The target is a bacterial GNAT family acetyltransferase.

Target sequence: MKIRNYQHSDLAAVLQVWEVCRLLRSWSTPEYDIAMKMAFQPDLLLLACVDERVVGTVMAGYDGQRGWINYLGVLPDYQRRGIASALLAEAELRLQALGARTIKLQIRRDHLDVQVFYASQGYHDDEVVGWGKRLSTALTG

Starting minibinder sequence: VSESVEVDEAEVDRLASLMIAGQLLAGPRPGNINVAAVREYARSTLQTALDYRRAKRNGEPLDYRR

Structure prediction before any mutation:
């Protein structure tokens, strides 16, 4: 298993991982998210590869104060091999090198397996509610 | 539902503009932006995503190899 930076030729493989891992919603624009990430923080989209196949991703973000974890997923056939932990550890090292002292993420209340995973990695429930606002509409044809 | 074979040029321009803005405001090396290269990157990005969604909708094999 090798961890490396995303490159443009990986786009279709990443779209596949995100769909299979159910990381996308009906309003998601993942190709825009990736392209804009490459223009902003290109070293924070990481891939896990097994036999040169992309099997997992993590997209980290640094907002100047805190680190963020998004799009962490591993293909079902490759789960339970420490791949998600390795992706997360590398993302944490890169965020720490940028000066992040804390890392935040969001987990759906009913995703108990995800909560158990992050707890095993030293994350805690902040005991706050998440609020969001959509600033754009879905693309139309 | 009919799907476009080729990307919409207006969407290519929109994505390229967003990428340029990101590079100017927060990117590692603002000021030396190759607009033509950014536009072709945006086109390739949108075309790949469109091709992927069309292949998936049609039941075609998806290529995971890199």
């Amino acid at each position: 298993m090798k961890i490396r930076n995303y490159q443009h030729s990986d786009l279709a493989a990443v779209l596949q991982v995100w769909e299979v891992c159910r990381l996308l919603r009906s309003w998601s624009t993942p190709e825009y998210d990736i392209a804009m990430k490459m223009a902003f923080q290109p070293d924070l989209l990481l891939l896990a590869c097994v036999d040169e196949r992309v099997v997992g991703t993590v997209m980290a973000g640094y907002d100047g104060q805190r680190g963020w974890i998004n799009y962490l997923g591993v293909l079902p056939d490759y789960q339970r091999r420490g791949i998600a932990s390795a992706l997360l550890a590398e993302a944490e090292l890169r965020l720490q090198a940028l000066g992040a002292r804390t890392i935040k993420l969001q987990i759906r209340r009913d995703h108990l397996d995800v909560q158990v995973f992050y707890a095993s990695q030293g994350y805690h429930d902040d005991e706050v509610v998440g609020w969001g606002k959509r600033l754009s509409t879905a693309l139309t044809g | 539902v009919s799907e476009s074979v080729e990307v919409d040029e207006a969407e290519v321009d929109r994505l390229a503009s967003l990428m340029i803005a990101g590079q100017l405001l927060a990117g590692p090396r603002p000021g030396n932006i190759n607009v033509a290269a950014v536009r072709e990157y945006a086109r390739s990005t949108l075309q790949t995503a469109l091709d992927y969604r069309r292949a998936k909708r049609n039941g075609e094999p998806l290529d995971y190899r890199r």

Every structure and outcome here comes from a computational prediction, and none has been measured in an assay.

The first mutant, L18E, is predicted to bind more tightly than the starting design. In the binder's first helix, leucine 18 lies against target Y32 and M36, while glutamate keeps only M36. Binder Y64 also shifts from target R53 toward A12 and A13. These contacts do not clearly explain the gain. The mutant becomes the incumbent.

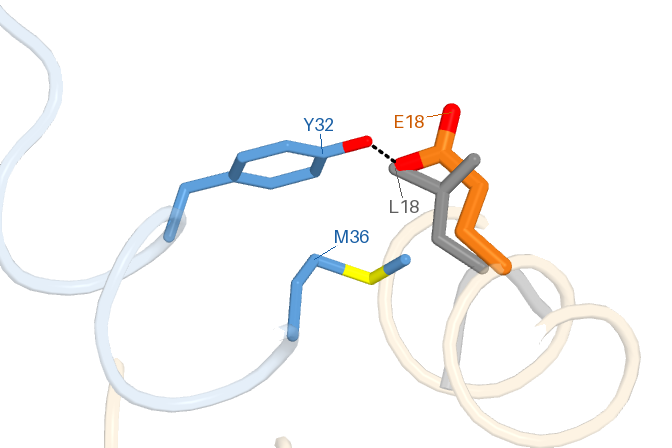
L18E beside target Y32 and M36, with the old side chain gray, the new one orange and target residues blue. These views use one predicted model apiece and draw its polar contacts as dashes; the description keeps to bonds found in a majority of the models.

With E18L+P28V+Y64F, predicted affinity rises sharply. The restored leucine meets target M36 and L139, and binder L25 gains target F40. F64, in a loop, keeps target A13 and Q16 but loses A12. Loop position 28 has no consistent target contact as either proline or valine, so any effect there is probably indirect. The gain cannot be assigned to one edit, and all three carry forward.

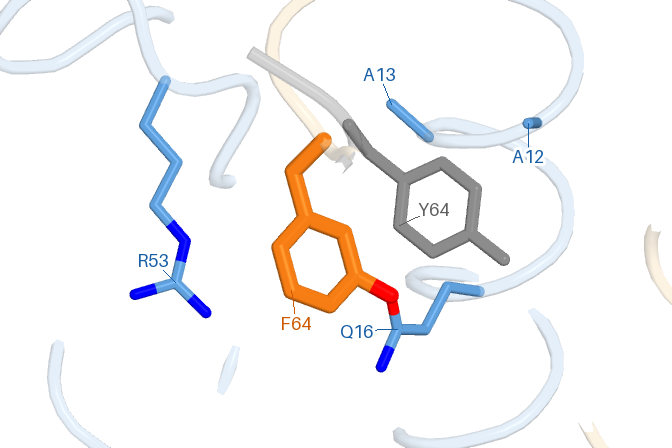
Y64F with target A12, A13, Q16 and R53.

R53Y is predicted to destabilize the complex severely. The incumbent's R53, in the second helix, forms a salt bridge with target E31, whereas the mutant cannot be placed reliably on the target. Tyrosine has no positive charge to offer the carboxylate, which suggests that this ion pair matters.

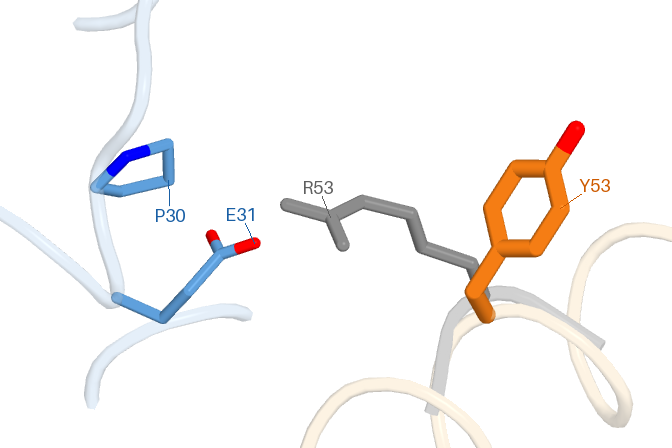
R53Y overlaid on the incumbent's pose, with target P30 and E31.

V7P+G22A+F64Y performs about as well as the incumbent in silico. Binder position 7 has no lasting target contact in either form. In the first helix, G22 only grazes target A39 and F40, and alanine rests against both. Y64 adds target A12, while binder E11 and T48 gain nonpolar contact with target Y32 and A12, respectively. The added contacts bring no net predicted benefit, and the edits are dropped.

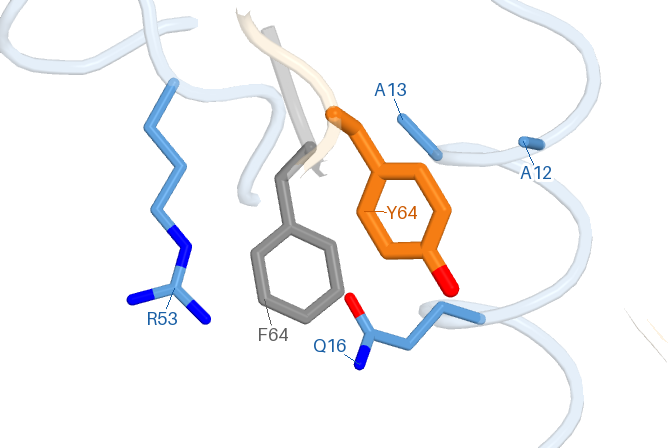
F64Y with target A12, A13, Q16 and R53.

L18A+Q23E+Y52G is much less likely to bind, by the model, and has no dependable pose. In the incumbent, L18 touches target M36 and L139, Q23 touches target A39, and Y52 lies across target L15 and Q16 while hydrogen bonding to E19. The edits remove side-chain bulk from both helices and put a charge beside a nonpolar patch. Any of these changes could be responsible.

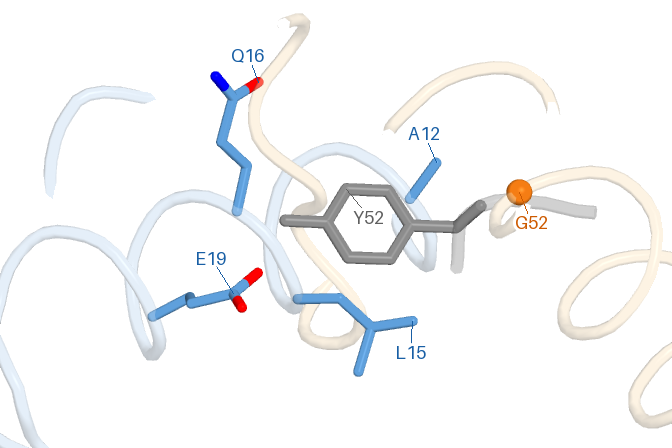
Y52G overlaid on the incumbent's pose, with target A12, L15, Q16 and E19.

F64Y alone leaves predicted affinity essentially unchanged. Phenylalanine contacts target A13 and Q16, and tyrosine retains only Q16. This loop position appears indifferent to the hydroxyl, so Y64F alone is unlikely to explain the earlier large gain. The incumbent keeps F64.

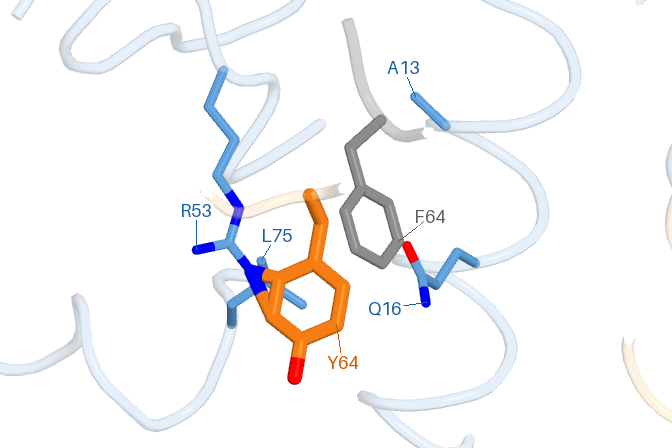
F64Y with target A13, Q16, R53 and L75.

Y52R underperforms by a wide margin in silico. Arginine preserves the contacts with target L15 and Q16, adds a hydrogen bond to Q16 and replaces the hydrogen bond to E19 with a salt bridge. The contacts alone would not suggest a loss. A plausible inference is that the rigid aromatic ring covers this surface better than a flexible, charged chain.

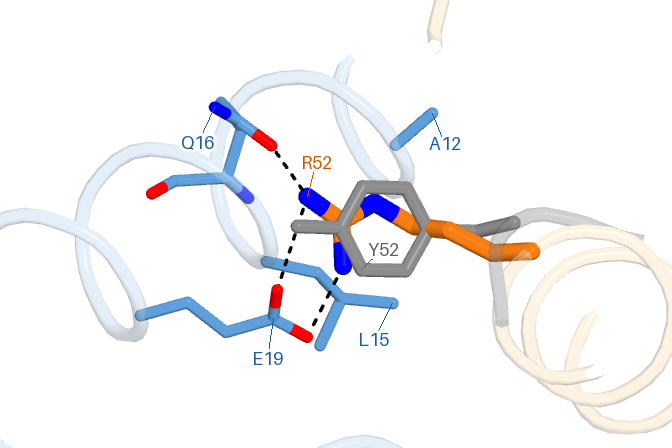
Y52R with target A12, L15, Q16 and E19.

For E11L+M19W+Q23M, predicted affinity falls steeply, and the model finds no reliable placement. All three edits lie in the first helix, where the incumbent's E11 hydrogen bonds to target Y32, M19 touches target A35 and A39, and Q23 also meets A39. Leucine cannot make that hydrogen bond, and tryptophan may be too bulky for the closely apposed helices, but neither effect is isolated.

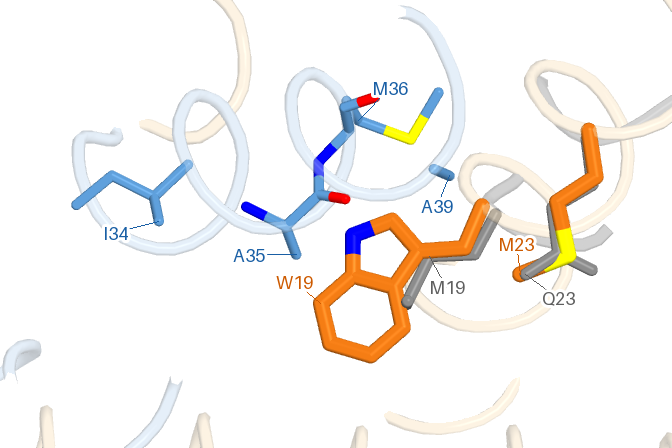
M19W and Q23M overlaid on the incumbent's pose, with target I34, A35, M36 and A39.

E11D+L46V+R66K is predicted to bind far more weakly, and its pose is uncertain. Binder E11 and L46 engage target Y32 from different helices, while the terminal R66 only brushes target S9. Although each edit is conservative, aspartate and valine both have less reach, so together they may leave Y32 poorly supported.

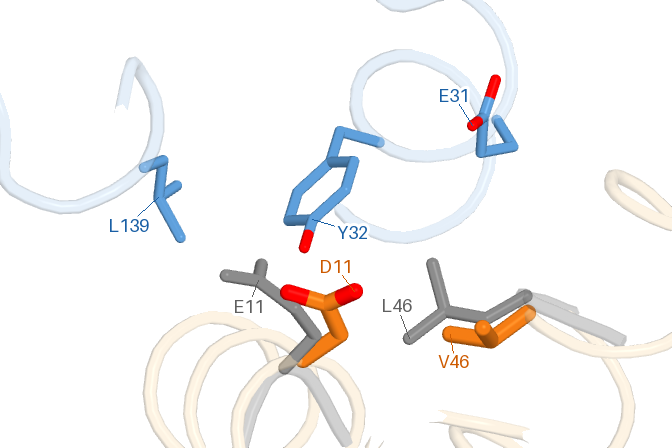
L46V and E11D overlaid on the incumbent's pose, with target E31, Y32 and L139.

L18I is predicted to destabilize the complex markedly. Isoleucine keeps target M36 and loses L139, but the favorable glutamate also lacked L139, so that loss is an insufficient explanation. Shape may matter more: unlike leucine and glutamate, isoleucine branches next to the backbone, which could hinder its fit at this helical position.

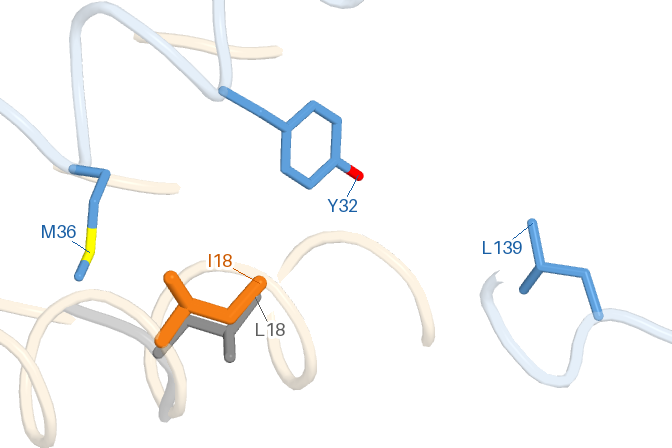
L18I with target Y32, M36 and L139.

G22E is less likely to bind, by the model. Where glycine scarcely reaches target A39 and F40, glutamate contacts both, along with M36. Meanwhile, binder M19 loses target A35, and binder L25 and A26 lose target F40. A larger, charged side chain seems to wedge the helix away from this nonpolar surface, which fits the tolerance of alanine in an earlier combination.

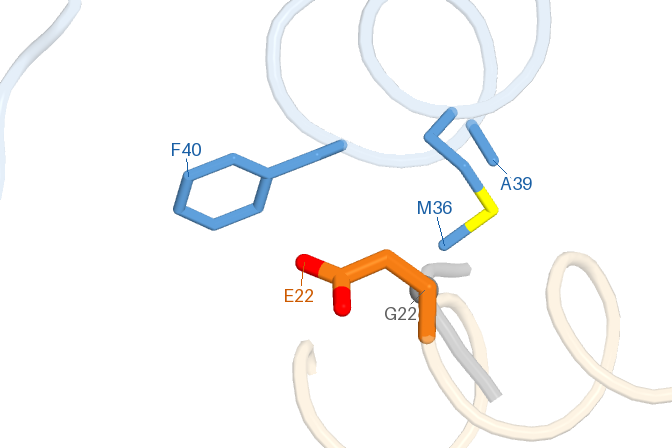
G22E with target M36, A39 and F40.

R14G+L18F+A49L strongly underperforms in silico and yields no trustworthy pose. In the incumbent, R14 and L18 share target L139, L18 also meets target M36, and A49 sits against target E31. Glycine could weaken the first helix, phenylalanine could crowd M36, and leucine could disturb the neighboring salt bridge to E31. These possibilities cannot be separated.

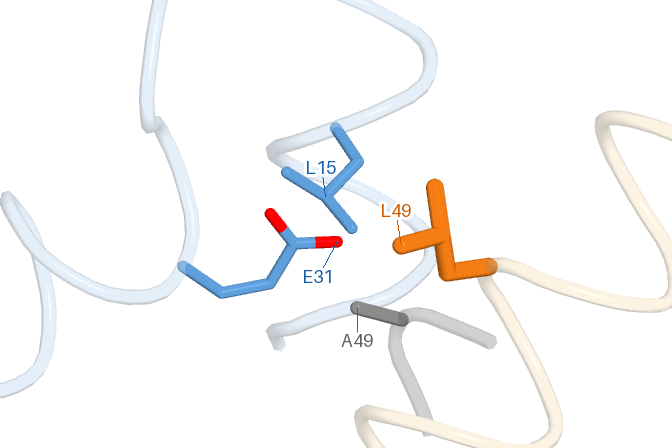
A49L with target L15 and E31.

M19L+A26L+L62F lowers predicted affinity greatly. Binder position 19 keeps target A35 but trades A39 for M36. Position 26 retains target F40, and F62 gives the loop a contact with target A12 where leucine had no steady partner. Elsewhere, binder Q23, L25 and S44 lose nonpolar contact with target A39, F40 and H8, respectively. The combined changes appear to unseat parts of both helices.

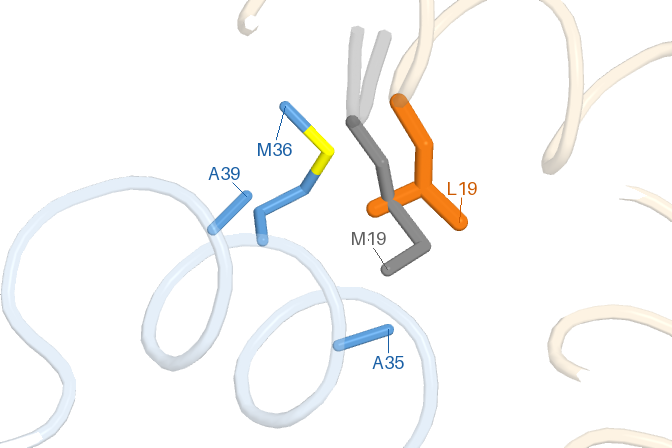
M19L with target A35, M36 and A39.

With R14S+G22K+R53N, the binder is predicted to bind much more weakly and cannot be positioned with confidence. The edits shorten the side chain that meets target L139, put a long charged one beside target A39 and F40, and remove the charge paired with target E31. The last two echo the losses from G22E and R53Y, although their individual contributions here are unknown.

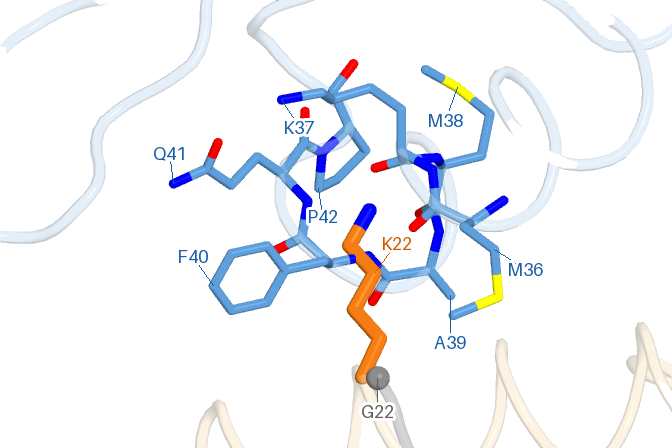
G22K overlaid on the incumbent's pose, with the target stretch from M36 to P42.

L18E+T48I+F64Y outperforms the incumbent in silico. E18 keeps target M36 and gives up L139. In the second helix, T48 touches target L11, and isoleucine extends that contact to target H8, plausibly through its larger nonpolar surface. Y64 keeps target Q16 and exchanges A13 for target R53. F64Y was neutral alone and L18E was favorable in the starting design, but T48I is never tested separately. All three carry forward into the new incumbent.

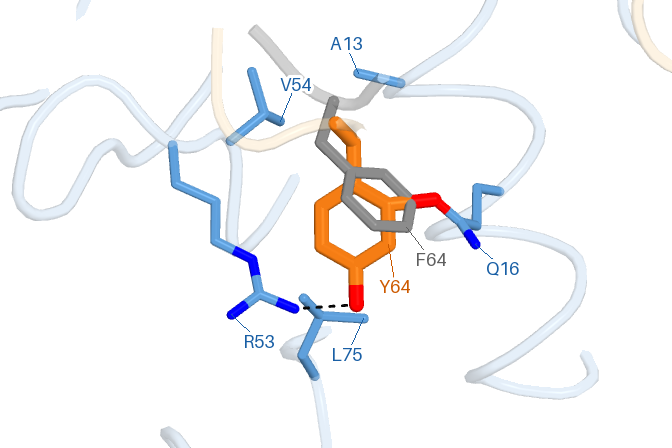
F64Y with target A13, Q16, R53, V54 and L75.

L25V makes no appreciable difference to predicted binding. Both side chains contact target F40 from the binder's first helix, suggesting that the smaller hydrophobic residue suffices. The incumbent retains L25.

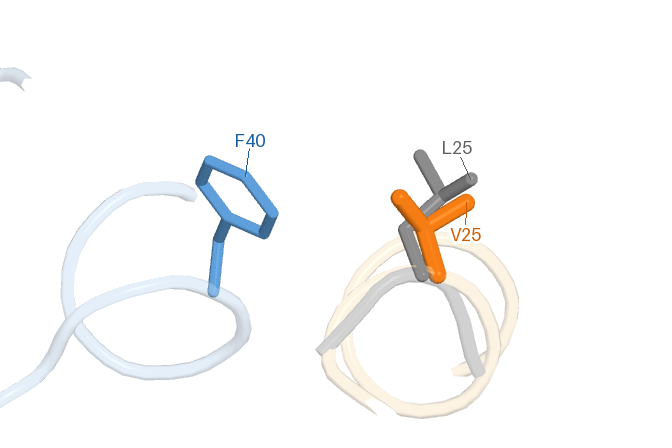
L25V with target F40.

The best design overall is the L18E+T48I+F64Y mutant, whose net differences from the start are L18E+P28V+T48I. It is predicted to bind far more tightly than the starting design, and its interface is modelled with confidence.

Final sequence: VSESVEVDEAEVDRLASEMIAGQLLAGVRPGNINVAAVREYARSTLQIALDYRRAKRNGEPLDYRR

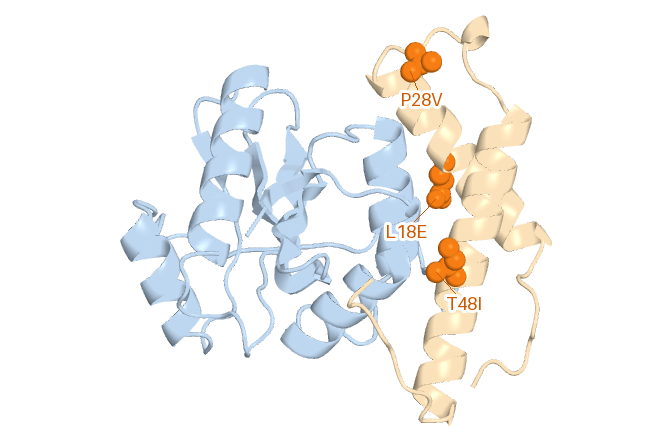
The final complex, with the target pale blue, the binder pale orange and side chains that differ from the start as orange spheres.

The predictions favor a binder whose two helices fit closely against the target's helical face. The clearest requirements lie in the second helix: tyrosine at binder position 52, across target L15, Q16 and E19, and a positive charge at binder position 53, opposite target E31. Binder K56 adds a salt bridge to target E19. Binder Y41, S44 and I48 surround target H8, with I48 also reaching L11, while binder T45, L46 and A49 cover target E31 and Y32.

In the first helix, the predictions favor mostly nonpolar contact, with binder L15 and M19 against target Y32, A35 and A39, and binder L25 and A26 against target F40. Binder position 18 accepts glutamate or leucine beside target M36, position 22 is best kept small, and position 25 also tolerates valine. In the loops, either phenylalanine or tyrosine serves at position 64 beside target Q16, and V28 accompanies the largest gain without a steady contact of its own.

The edits to avoid, by the model, are isoleucine at binder position 18, a large charged residue at 22, arginine in place of Y52 and loss of the charge at 53. Changes at binder positions 11, 14, 19, 23, 26, 46 and 49 warrant caution, although they fare poorly only in combinations and are never tested alone.